Interviewer: The target is a YraN family protein from Chitinophagaceae: MQQSPFTEEKVELCVLNWLANSGYHLIRRNWQHCQDNVDIIATRANRLHFIGITTKKYPDTGLSCQGMTRKKILSILQASQQYLKCNPQWKEAVVDVLTVTLIREEPADCVLTRNIQMTY

The starting nanobody, numbered sequentially along the chain, is: QVKLEESGGGLVQAGGSLRLSCAASGSTFRIGDAGWFRQAPGKEREFVADIYSSNGRTYYADSVKGRFTIYRDNYKNTVYLQMNSLKPEDTAVYYCNAQNSYNNIEYWGQGTQVTVSS

All structures and binding outcomes here are computer predictions, not measurements.

The first design swaps N104->D in the binder's CDR3 loop. What happens?

Designer: The predicted effect is strongly negative, so the start remains our reference, the best design so far. N104 makes a backbone-to-backbone hydrogen bond with target R114, and with aspartate there is no reliable model of the complex. Aspartate has the same backbone, so that bond alone doesn't explain the loss.

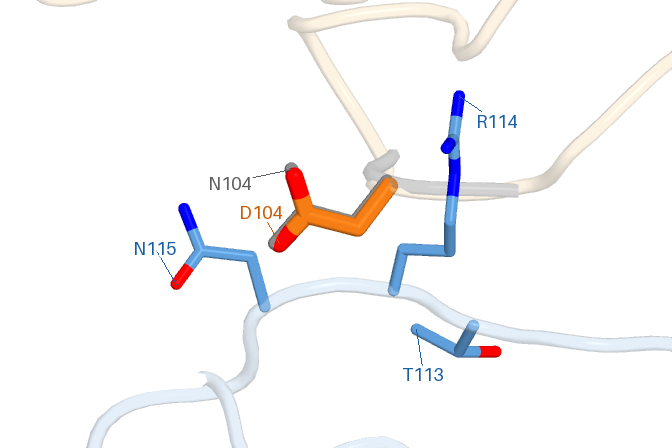
N104->D is overlaid on the earlier pose beside target T113, R114 and N115, with the old side chain gray, the new one orange and the target blue. Here and below, any dashes link polar atoms that lie close in one sampled model; the discussion ignores those that don't recur across predictions.

Interviewer: What about Y52->F in CDR2 with N97->D in CDR3?

Designer: Together they have a large negative predicted effect. In the reference, Y52 rests against target R47 and E92, while N97 hydrogen-bonds to target R44. The swaps remove a hydroxyl and add a charge, and the binder's placement becomes uncertain. Either could be responsible.

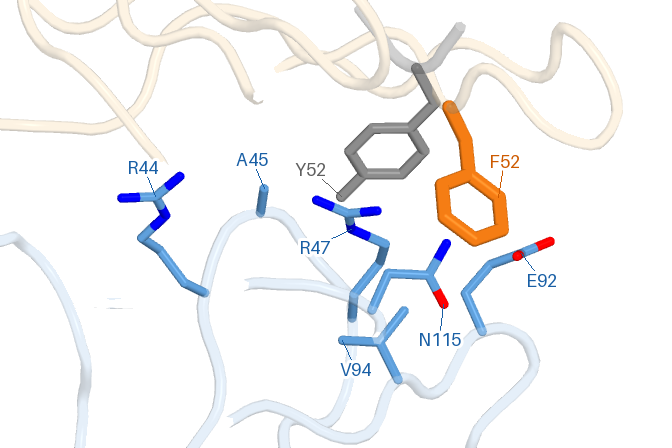
Y52->F is shown near target R44, R47 and E92.

Interviewer: And Y52->L by itself?

Designer: The predicted effect is positive, and this becomes the reference. Leucine only grazes target R47 and E92, where tyrosine packed against them. Binder D50 gains a salt bridge to target R47, while binder D33 loses its own, along with its backbone hydrogen bond to target R114. Binder Y59 also stops packing against target N46. Removing the ring may let the target's R47 pair with a better-placed acid.

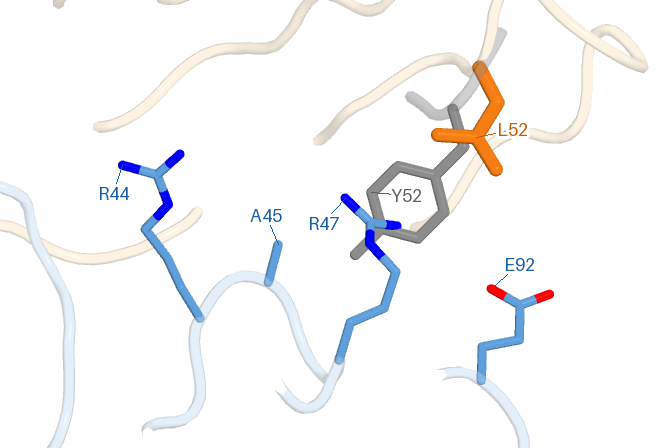
Y52->L appears with target R44, A45, R47 and E92.

Interviewer: From there, what do D50->R and L52->F do in CDR2?

Designer: Their predicted effect is sharply negative. D50's salt bridge to target R47 and leucine's light contacts give way to a complex with no dependable arrangement. Facing one arginine with another plausibly causes repulsion, though the phenylalanine may contribute.

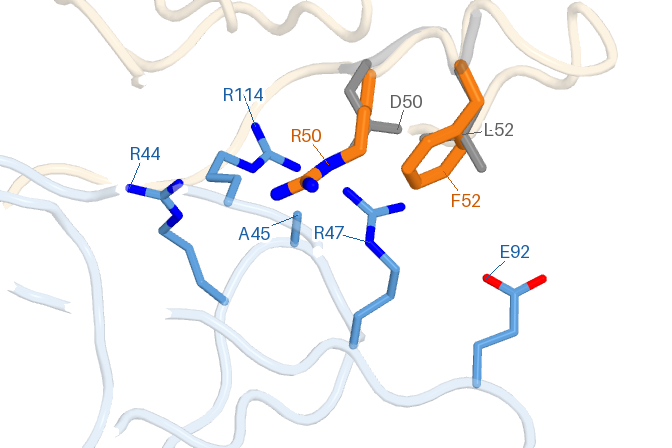
D50->R and L52->F are laid onto the earlier pose near target R47 and E92.

Interviewer: How does L52->R fare alongside N104->D?

Designer: The prediction is heavily negative. The reference has L52 brushing target R47 and E92, and N104 bonded to the backbone of target R114, but this design can't be placed reliably. N104->D was already harmful alone, so we learn little about the arginine.

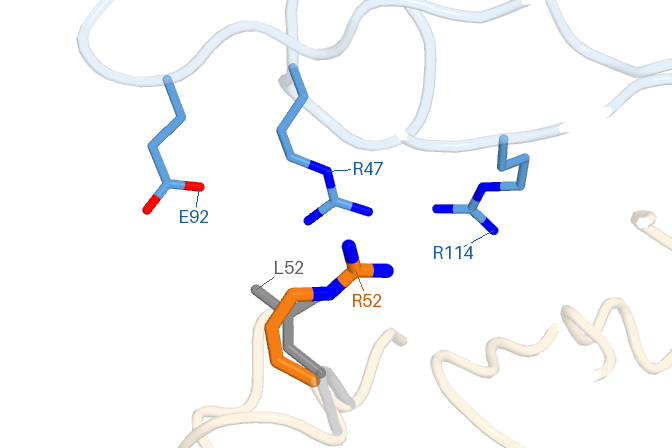
L52->R is superimposed on the earlier pose with target R47, E92 and R114.

Interviewer: What comes of Q99->G in CDR3?

Designer: It has a positive predicted effect, so the reference now carries L52 and G99. Glutamine lay against target R114, which glycine hardly reaches. Binder D33 regains its backbone hydrogen bond to that arginine, while binder R57 and Y59 lose their salt bridge and hydrogen bond, respectively, to target E92. Perhaps the extra room or flexibility helps the loops settle around the target's R114.

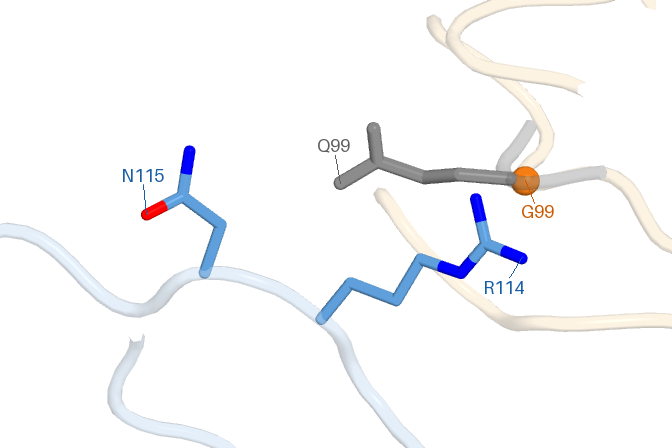
Q99->G is shown beside target R114 and N115.

Interviewer: Suppose L52->R is the only swap on this reference.

Designer: Then the predicted effect is strongly negative. Leucine makes slight contact with target R47, and with arginine no trustworthy binding arrangement emerges. A likely difficulty is the added positive charge near R47, which the surrounding binder residues, as they stand, may not offset.

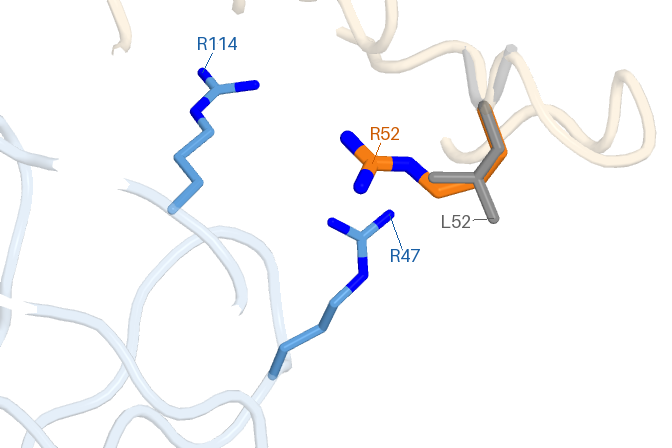
L52->R is overlaid on the earlier pose near target R47 and R114.

Interviewer: And N104->D alone, with L52 and G99 in place?

Designer: The effect is predicted to be very negative. Here N104 has its backbone pairing plus another hydrogen bond to the backbone of target R114, while the aspartate design has no secure placement. Asparagine's side chain can donate a hydrogen bond and aspartate's cannot, which may matter, as may the charge. A nearby target arginine doesn't guarantee that an acid will suit.

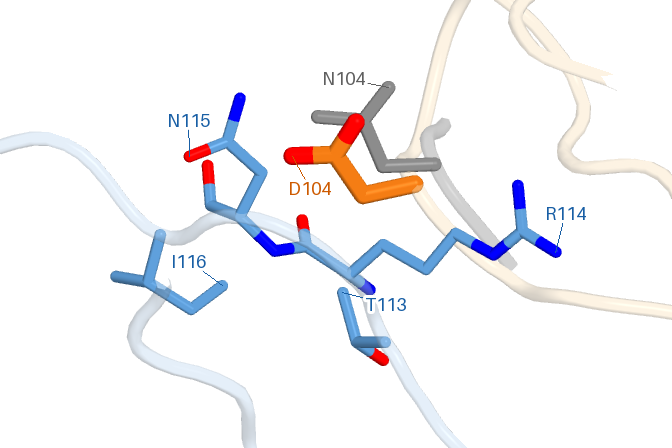
N104->D is laid onto the earlier pose along target T113 through I116.

Interviewer: What about the CDR3 neighbors N103->T and N104->Y?

Designer: That pair is negative in the prediction, though less severely. Threonine skims target T113 just as asparagine did. Tyrosine keeps the backbone pairing with target R114 and packs against it, but lacks the additional hydrogen bond. The packing may not repay that loss, although the two swaps can't be separated.

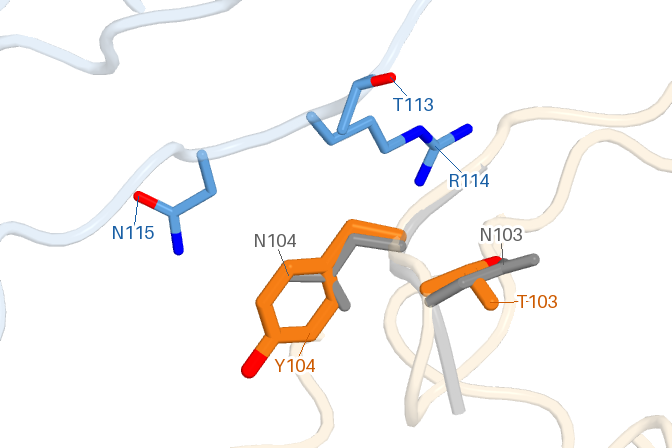
N103->T and N104->Y appear with target T113, R114 and N115.

Interviewer: In the same loop, how do G99->R and I105->L turn out?

Designer: They bring a large negative predicted effect. G99 sits at the edge of contact with target R114, and I105 lightly meets the target strand from V111 to T113. After the swaps, the binding position is unresolved. Arginine could crowd and repel the target's R114, but leucine's different branching could also disturb the fit.

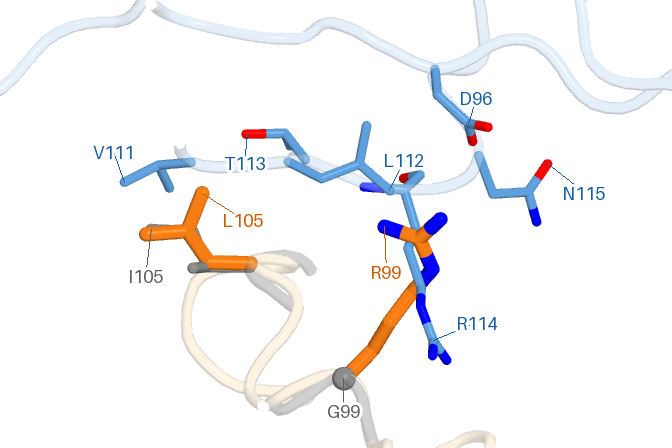
G99->R and I105->L are superimposed on the earlier pose by target D96 and V111 through N115.

Interviewer: What does Y59->L do in CDR2?

Designer: Its predicted effect is strongly negative. In this reference, Y59 both hydrogen-bonds to target N46 and packs against it. With leucine, the model finds no convincing complex. Leucine offers neither a hydroxyl nor a flat ring, and either might be what this polar target loop favors.

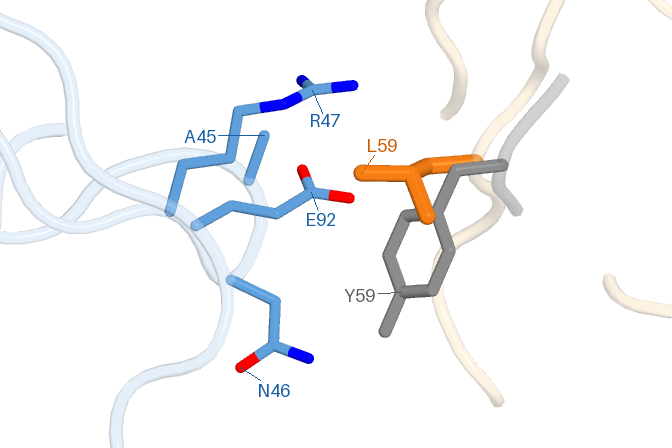
Y59->L is shown with target A45, N46, R47 and E92.

Interviewer: And G99->I combined with N104->D?

Designer: Deeply negative, by the prediction. Glycine's faint contact and asparagine's hydrogen bonds both involve target R114, and the new design has no reliable fit to compare. Since N104->D is damaging alone on this reference, isoleucine can't be judged.

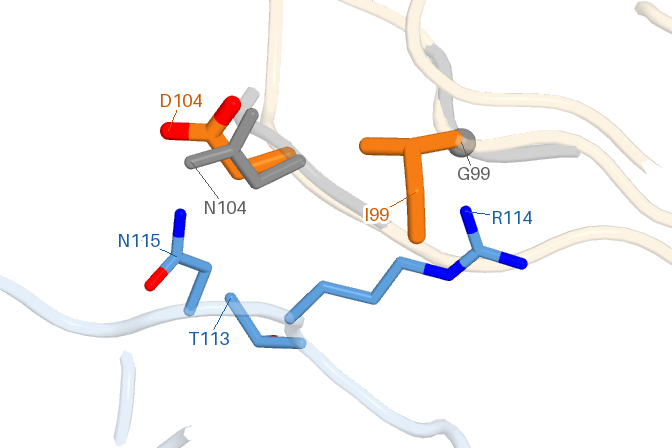
G99->I and N104->D are overlaid on the earlier pose near target T113, R114 and N115.

Interviewer: Further along CDR3, what happens with E106->F?

Designer: The predicted effect is negative, and large. E106 forms salt bridges with target R44 and R114, pairs its backbone with target L112, and packs against L112 and R114. The phenylalanine design can't be positioned with confidence, probably because a neutral ring cannot balance those positive charges.

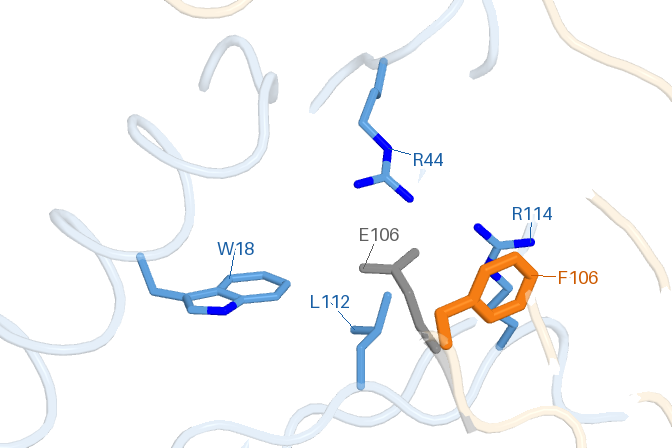
E106->F is laid onto the earlier pose among target W18, R44, L112 and R114.

Interviewer: How about E106->Y?

Designer: That also has a strongly negative predicted effect, with no dependable complex. Tyrosine's hydroxyl can hydrogen-bond, but it can't reproduce glutamate's salt bridges to target R44 and R114. Both aromatic swaps suggest a need for the charge, a poor tolerance of bulk, or both.

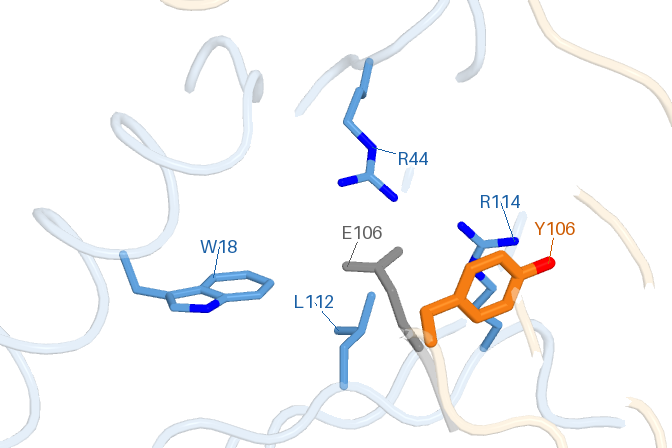
E106->Y is superimposed on the earlier pose among target W18, R44, L112 and R114.

Interviewer: In CDR2, what do D50->E and L52->R give together?

Designer: A positive predicted effect, making E50, R52 and G99 the reference. Glutamate keeps aspartate's salt bridge to target R47. Where leucine only brushed that residue, R52 packs against it despite their like charges, and forms a salt bridge with target E92. Binder framework residue R45 also gains a hydrogen bond to the backbone of target N21.

L52->R alone was strongly negative on the same reference, so its effect depends on position 50. Glutamate's extra reach may put the negative charge where it lets the two arginines sit together. What D50->E does alone is unknown.

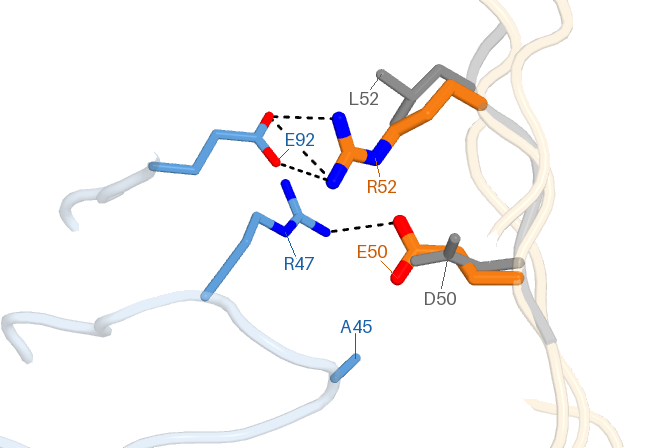
D50->E and L52->R appear with target A45, R47 and E92.

Interviewer: What follows from R52->N with N104->Y?

Designer: The predicted effect is negative. Asparagine at 52 scarcely contacts target R47 and has no salt bridge to target E92, while tyrosine preserves N104's backbone bond to target R114. The lost bridge is a plausible cause, but tyrosine also featured in an earlier negative pair, so neither swap is isolated.

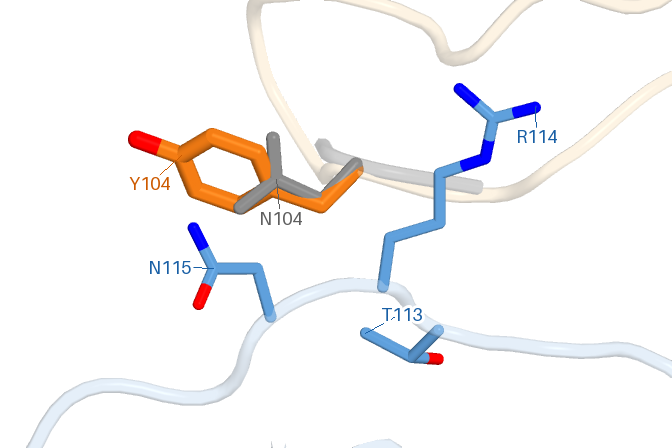
N104->Y is shown beside target T113, R114 and N115.

Interviewer: And E50->W?

Designer: Here the prediction is severely negative, and the reference stays. Glutamate's salt bridge to target R47 is impossible for tryptophan, and the binder's position becomes unclear. The bulky neutral ring probably leaves binder R52 and target R47 without a shared countercharge, and may crowd them.

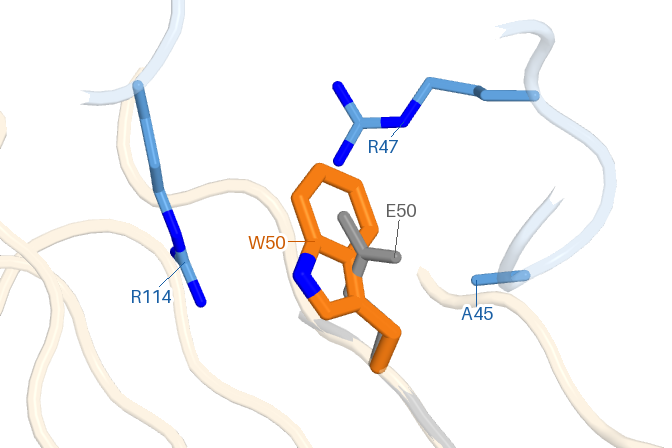
E50->W is overlaid on the earlier pose near target A45, R47 and R114.

Interviewer: Which design is best overall?

Designer: The one carrying D50->E, Y52->R and Q99->G relative to the start. Their combined predicted effect is strongly positive, and the interface is modelled with confidence. Its sequence is: QVKLEESGGGLVQAGGSLRLSCAASGSTFRIGDAGWFRQAPGKEREFVAEIRSSNGRTYYADSVKGRFTIYRDNYKNTVYLQMNSLKPEDTAVYYCNAGNSYNNIEYWGQGTQVTVSS

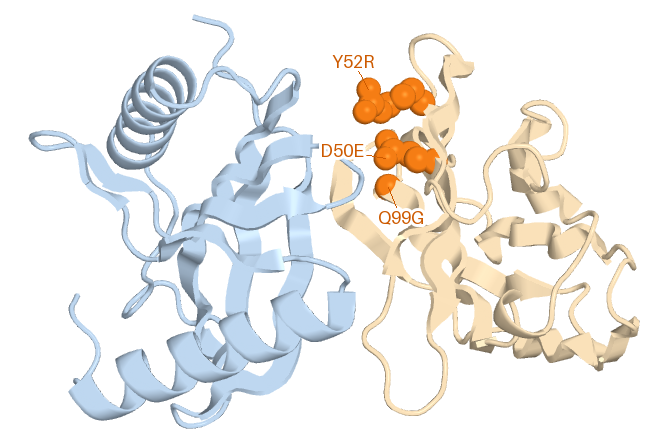
The whole final complex shows the target in pale blue and the binder in pale orange, with side chains that differ from the start as orange spheres.

Interviewer: So what does this target want from a binder?

Designer: The predictions favor precisely placed acids facing its arginines. Binder E106 bridges target R44 and R114, and binder E50 pairs with target R47. With E50 present, an arginine at binder position 52 can reach target E92.

Along the target strand, they favor backbone pairing, from binder N104 to target R114 and from binder E106 to target L112, with glycine at binder position 99. Binder D33 and N97 add hydrogen bonds to target R114. Around these, binder F37, F47, I105 and W108 pack against target R44, A45, V111 and S22, respectively, though none was varied alone.

The predictions disfavor aromatics at binder position 106, aspartate at 104, tryptophan at 50, and arginine at 52 when 50 is aspartate. They also favor tyrosine over leucine at 59, although Y59 isn't among the final design's main contacts. Arginine at 50, tyrosine at 104 and arginine or isoleucine at 99 look unpromising too, but that evidence comes only from paired swaps.